# A nanobody against a Burkholderiales DUF2513 protein

## The starting design

The starting design is a nanobody that sits against a mostly helical surface of its target, a DUF2513 domain-containing protein from Burkholderiales.

Starting binder: QVQLVESGGGLVQAGGTLKLSCAASGSTSNIYAMAWYRQAPGKQRELVASIRKYGLIKYADSVKGRFTISKDNAENTLYLRMNSLKPEDTAVYYCKAIQFIGEEFEGYWGQGTQVTVSS

Target: MKRDWDTIRSVLEEIEGLGEQQFQGAQYSYGQDTPPDETERVRHLLLLRDAGFIQGVRFDSLGGPGIASPELTWEGHELLDIIRSKTVWTKVKSMAKDKGLELSLDAVKALGKVALDQVIGGIA

Folding the sequences together gives this model.
Amino acid sequence: MKRDWDTIRSVLEEIEGLGEQQFQGAQYSYGQDTPPDETERVRHLLLLRDAGFIQGVRFDSLGGPGIASPELTWEGHELLDIIRSKTVWTKVKSMAKDKGLELSLDAVKALGKVALDQVIGGIA
Amino acid sequence: QVQLVESGGGLVQAGGTLKLSCAASGSTSNIYAMAWYRQAPGKQRELVASIRKYGLIKYADSVKGRFTISKDNAENTLYLRMNSLKPEDTAVYYCKAIQFIGEEFEGYWGQGTQVTVSS
């Protein structure tokens, strides 16, 4: 599966929204009848869980895996802050380009901490 | 936008204790982080301690172990408890808030409160 940063931002924003609203026990899964775009979205959610940005109970359903009661971890909140701010995200992309780095989760997390600190700590 | 008012500064002997307060009012939604900065005469303003929305706390090395930052979310008030004060801690202490507005982080400052530590 290839990472899509617009999808990652959208997924993290959706999970953040669950934490800010009254919940009914959200569940996400896919199977053979799931549309490709929805399947890709759930695959990104599971990727983010496996990488430690989302926590939740993994389960298996007929035809595919799923997650119940997803929540952002502390690292998930920070990743979302990095990629949702136009100024911070632009700094991350510029830093990665200058260093010849791919925008992997590890690279974005590392560069994003520096970029976020420059914006939050340096706003005057 | 948020409005910040610091209080609790004053004159104290070395080794003493002070507690600074920063009351946040006005539009207090979407506060991402709050921090204490200080500026000593002839020096640049520097970060003393910060607390982010999700509980991440940072301290400058010079105050670690002596100062404690905390936030009362119900009252939207930021605190800095300063123990074992030294003459080197003499400065104007500023409160700063970071809000996330319009897909950007925006920073706002208080007016500052003077802390003077006599030897």

All structures and effects on binding here are computed, and none has been tested experimentally. Numbering is sequential along each chain, rather than by an antibody scheme.

In the binder's CDR1, Y32 hydrogen-bonds to target D81 and rests on target I120. In CDR2, R52 and K58 form salt bridges with target E78 and D117, while Y54 and L56 meet target H77 and W74. In CDR3, K96 and I98 lie against target I123, F100 covers target R84 and S85, and E103 and E104 reach the target's S85 to T87 stretch. Binder F105 occupies a hydrophobic patch around target V88 and L116.

Each round mutates the parent, the best binder so far.

## The CDR2 and CDR3 contacts

Round 1. What do K58->Y, E103->Q and E106->Y do?

Result: The modelled interface deteriorates sharply, so the parent stays. Binder K58 and E103 pair with target D117 and K86, while E106 has no steady partner. The variant cannot be placed reliably, perhaps because those pairing charges are gone.

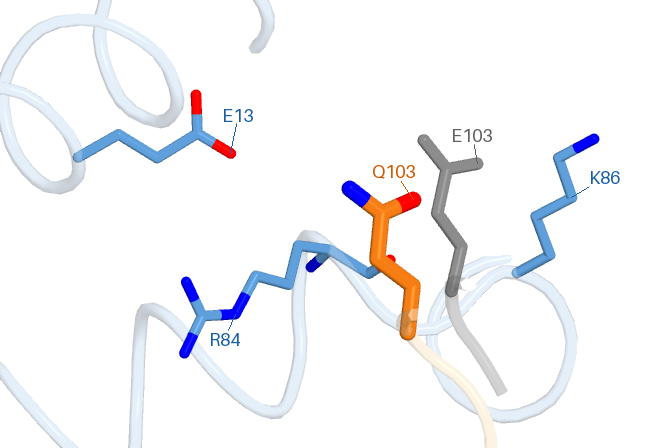
E103->Q is shown near target E13, R84 and K86, with the old side chain gray, the new one orange and target residues blue. In every panel, a dashed line is a polar contact in that particular model; the discussion ignores those that don't recur across predictions.

Round 2. How do R52->V, F105->N and E106->D fare?

Result: They are computed to be strongly unfavorable and are dropped. No dependable pose emerges. Valine cannot reproduce R52's salt bridge to target E78, and small, polar asparagine probably suits target V88, L116 and V119 less well than phenylalanine.

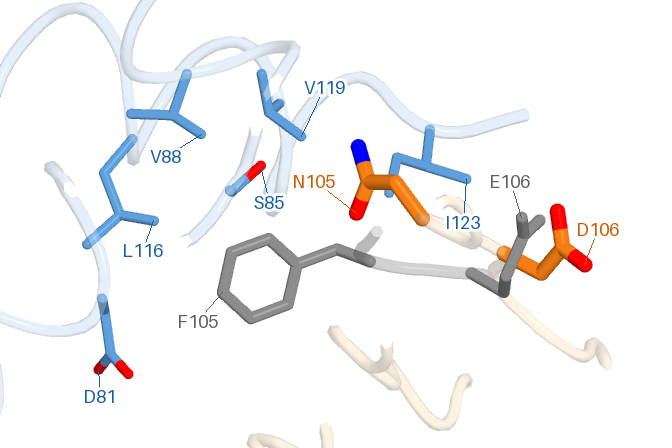
F105->N and E106->D are laid onto the parent's pose near target V88, L116, V119 and I123.

Round 3. What follows from R52->I, L56->V and F100->S?

Result: The set is predicted to destabilize the complex, and the parent remains. The variant's placement is uncertain. Losing the charge facing target E78, or shrinking the side chains against target W74, R84 and S85, could contribute.

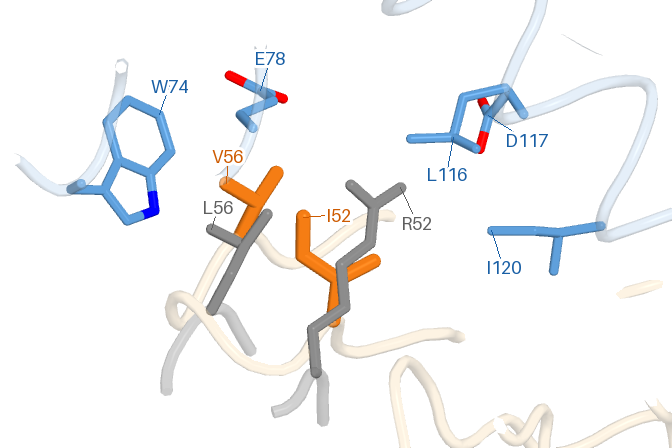
R52->I and L56->V appear with target W74, E78 and D117.

Round 4. What about Y54->L, F100->A and F105->Y?

Result: The modelled interface is about as good as before, and the parent stays. Binder L54 loses the hydrogen bond to target H77 but rests against it and W74, while A100 lets go of target R84 and S85. Binder Y105 adds a hydrogen bond to the backbone of target D81, so gains and losses may cancel.

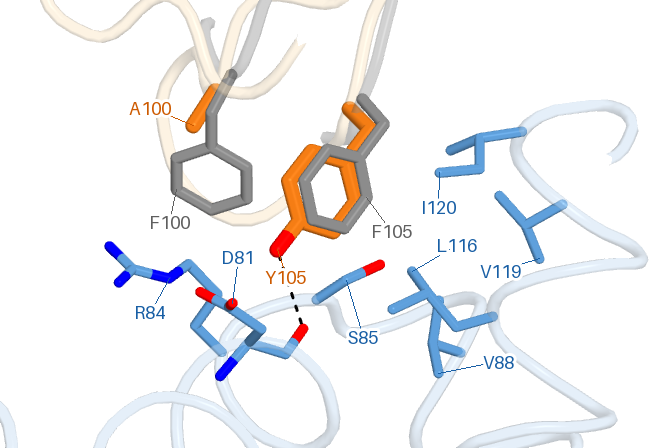
F105->Y and F100->A are shown with target D81, R84, S85 and V88.

Round 5. How does the binder respond to E103->R and E104->V?

Result: The pair is computed to be unfavorable and is discarded. Without a reliable pose, the reasons are inferred: arginine could repel target K86, and valine's side chain cannot replace E104's hydrogen bonds to target S85 and T87.

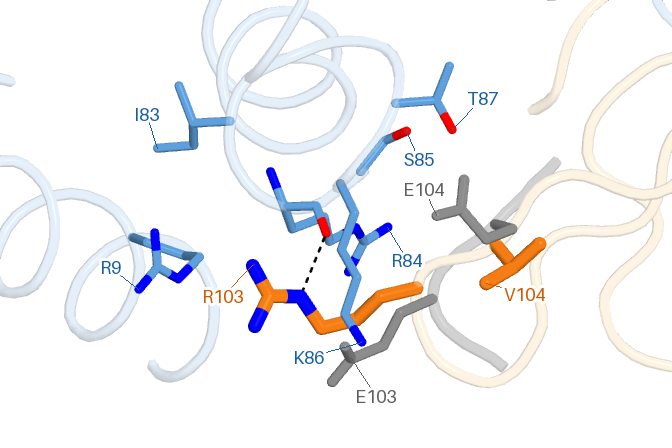
E103->R and E104->V appear beside target S85, K86 and T87.

## CDR1 and its neighboring loops

Round 6. What happens with Y32->R and I98->L?

Result: Predicted stability is essentially unchanged, so neither is kept. Binder R32 replaces the hydrogen bond to target D81 with a salt bridge, but the nearby positive charge of target R84 may offset that. Binder L98 keeps target I120 and exchanges I123 for V119. Binder E103 also loses its bridge to target K86, suggesting that this pairing is not essential.

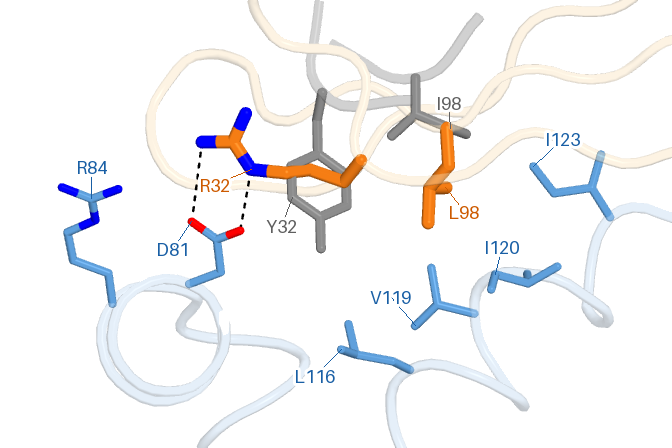
Y32->R and I98->L are shown with target D81, R84, V119 and I120.

Round 7. What is the effect of I31->L, F100->L and E106->Y?

Result: The modelled interface deteriorates, leaving the parent in place. Of the original residues, only F100 has steady contacts, with target R84 and S85. The variant has no clear pose, and since round 4 tolerates alanine at 100, the contacts do not explain the decline.

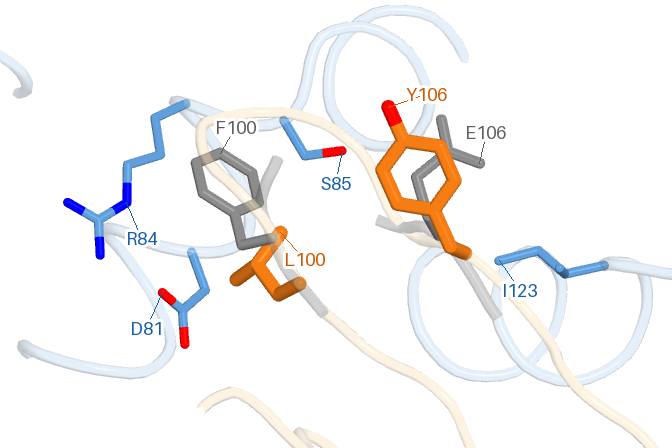
F100->L and E106->Y appear with target R84, S85 and I123.

Round 8. How do L56->Y, E104->T and F105->N compare with the parent?

Result: They are predicted to destabilize the complex greatly and are dropped. The pose is again unresolved. Threonine may be too short for E104's bonds to target S85 and T87, and tyrosine may disturb the fit at target W74. As in round 2, losing the ring against target V88 and L116 is a plausible cause.

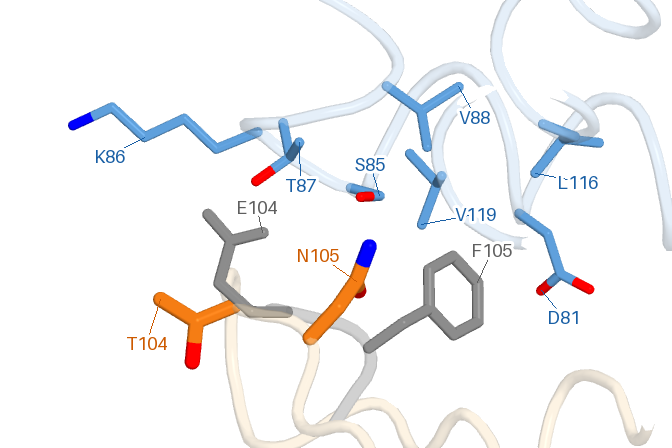
F105->N and E104->T are shown near target S85, T87, V88 and L116.

Round 9. What comes of Y32->F, S50->Q and Y54->E?

Result: The modelled interface improves, and this variant becomes the parent. Binder F32 loses the hydrogen bond to target D81 but adds contact with target L116, while binder K53 now forms a salt bridge with D81. Removing the hydroxyl may leave that acid free for lysine. Binder Q50 grazes target I120, and E54 gives up target H77 to brush W74.

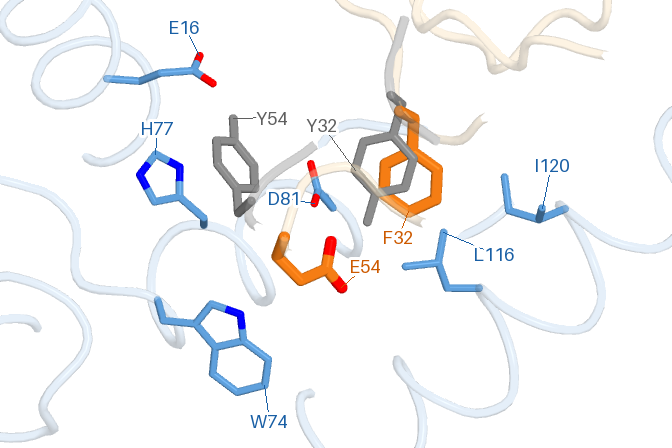
Y32->F and Y54->E appear with target W74, H77, D81 and L116.

Round 10. What if Q50->S and E54->Y restore the original CDR2?

Result: The reversal is computed to be unfavorable, so Q50 and E54 stay. The pose shifts, with binder Y54 meeting target H77 and hydrogen-bonding to E16. Binder K53 leaves target D81 for E20, binder R52 takes over D81, and F32 loses target L116. With F32 present, at least one of Q50 and E54 therefore appears to help, perhaps by influencing how the binder sits.

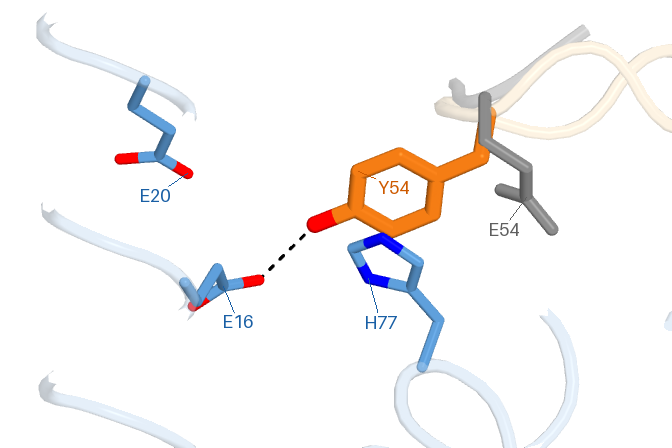
E54->Y is shown near target E16, E20 and H77, with the parent laid onto the new pose.

## Around the target's C-terminal helix

Round 11. What do F32->L and K96->L change?

Result: Together they are predicted to stabilize the complex, and both carry forward. Binder L32 still lies against target D81 and I120. Binder L96 gives up lysine's hydrogen bond to the backbone of target I123 and joins framework Y37 against target A124. A nonpolar side chain may suit this hydrophobic end, though neither mutation is tested alone.

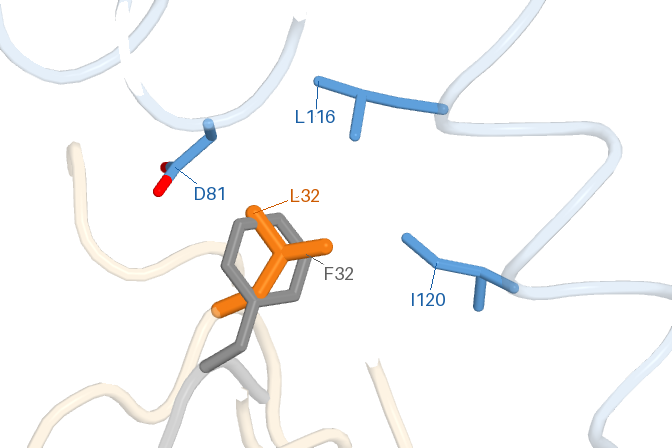
F32->L appears beside target D81, L116 and I120.

Round 12. Where do A33->P and R52->L lead?

Result: The modelled interface deteriorates severely, and the parent is retained. In this parent, R52 pairs with target D117 and leans on I120, which binder A33 only skims. The variant has no trustworthy pose. Leucine removes the charge, and proline may strain the backbone.

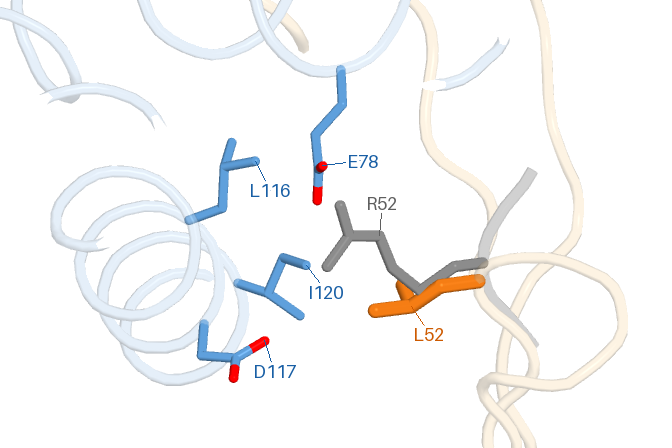
R52->L is laid onto the parent's pose near target E78, D117 and I120.

## The surface around target D81, S85 and I120

Round 13. How do I98->P, F100->Y and F105->W fare?

Result: This combination is computed to be highly unfavorable and is discarded. Binder Y100 and W105 gain hydrogen bonds to the target backbone at R84 and D81. However, W105 loses target S85 and V88, P98 loses target I123, and L96 loses target A124. The lost packing may outweigh the new bonds.

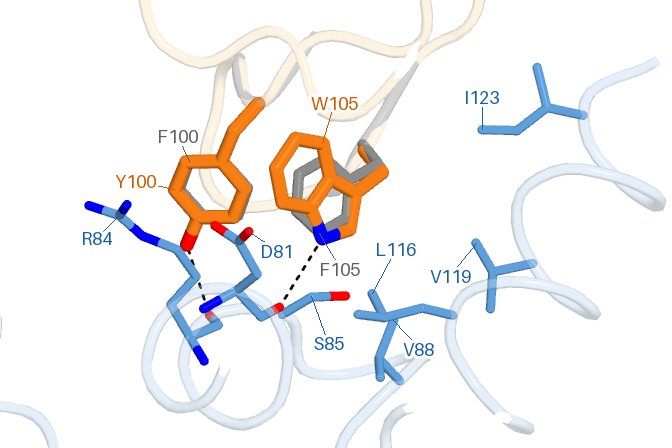
F105->W and F100->Y are shown with target D81, R84, S85 and V88.

Round 14. What happens with N30->K, E104->D and F105->Y?

Result: The set is computed to be favorable and becomes the parent. Binder Y105 hydrogen-bonds to the backbone of target D81 while keeping target S85 and V88. The shorter D104 retains its bonds to target S85 and T87 and nestles against S85. Binder K30 rests on target R84 despite their like charges, where asparagine made only glancing contact. Added bonding without lost packing may explain the gain.

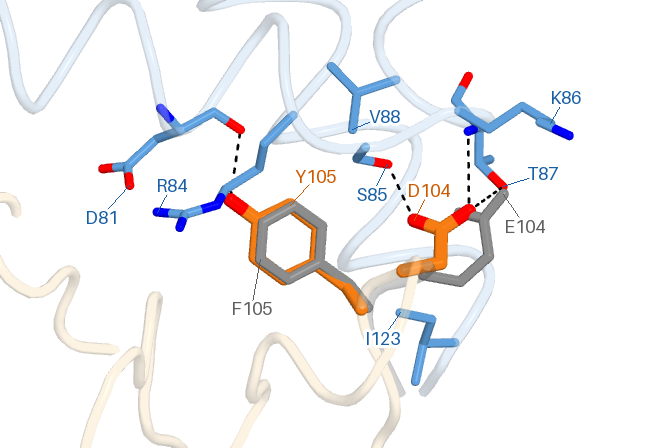
F105->Y and E104->D appear with target D81, S85, T87 and V88.

Round 15. What is the effect of E54->A, K58->G and I98->Y?

Result: A large destabilization is predicted, so the parent stays. Binder A54 still meets target W74, and G58 loses only a faint contact with target D117. Binder Y98 keeps target I120 but loses I123. These modest changes do not fully explain the decline; the ring may fit poorly, or glycine may loosen CDR2.

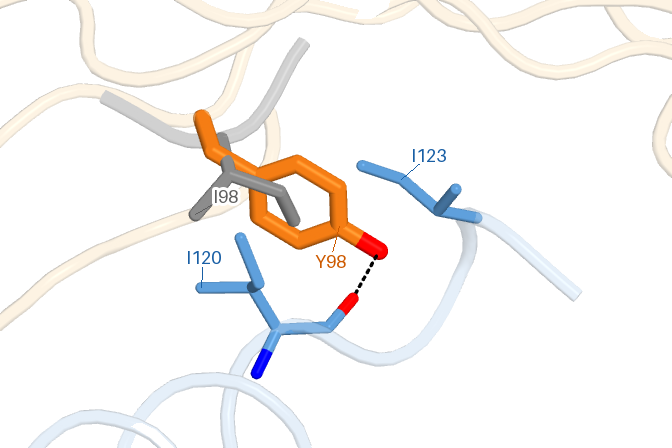
I98->Y is shown beside target I120 and I123.

Round 16. What do L32->S and Y105->N do?

Result: The modelled interface deteriorates greatly, and neither is kept. Binder S32 hydrogen-bonds to target D81 but loses target L116 and I120, while N105 has no steady partner. The pose shifts, and binder K53 loses its bridge to target D81. These small polar side chains probably leave the hydrophobic surface poorly covered.

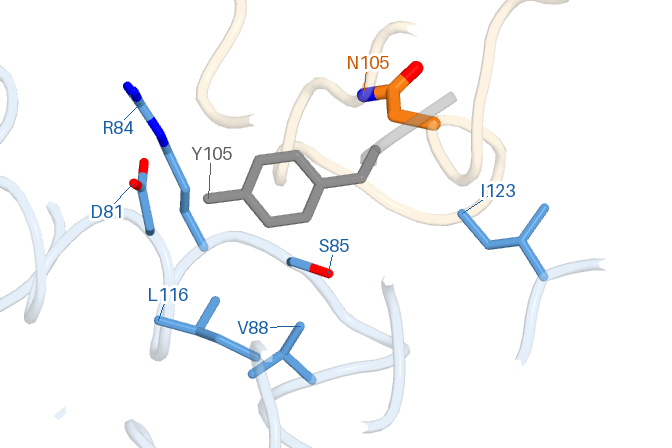
Y105->N appears with target D81, S85, V88 and L116.

## What this target wants

The best design comes from round 14. Its interface is modelled with confidence and is predicted to be far more favorable than the starting one. It carries N30->K, Y32->L, S50->Q, Y54->E, K96->L, E104->D and F105->Y.

Final binder: QVQLVESGGGLVQAGGTLKLSCAASGSTSKILAMAWYRQAPGKQRELVAQIRKEGLIKYADSVKGRFTISKDNAENTLYLRMNSLKPEDTAVYYCLAIQFIGEDYEGYWGQGTQVTVSS

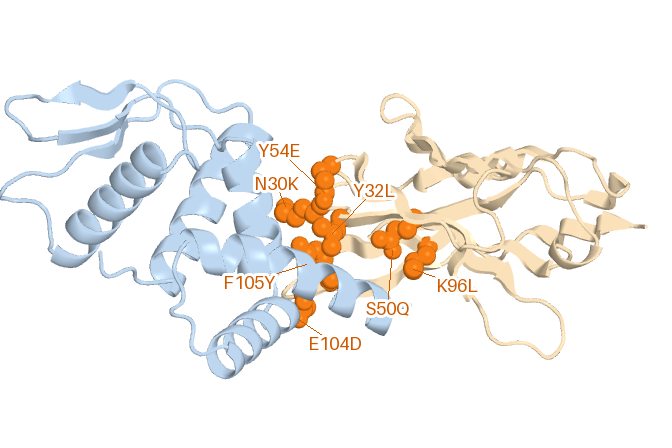
The whole final complex shows the target in pale blue, the binder in pale orange and side chains that differ from the start as orange spheres.

Because mutations come in groups, preferences at single positions are inferences. The predictions favor hydrophobic cover for the target's C-terminal end: binder L32 on target L116 and I120, I98 on target I120 and I123, and L96 on target A124. At binder 105, they favor phenylalanine or tyrosine against target S85 and V88, with tyrosine also reaching the backbone of target D81.

Around this core, the predictions favor binder R52 and K53 opposite target D117 and D81, an acid at 104 for target S85 and T87, and the Q50 and E54 pair. They argue against hydrophobic replacements at binder 52, proline or tyrosine at 98, asparagine or tryptophan at 105, and new hydrogen bonds gained at the cost of hydrophobic packing.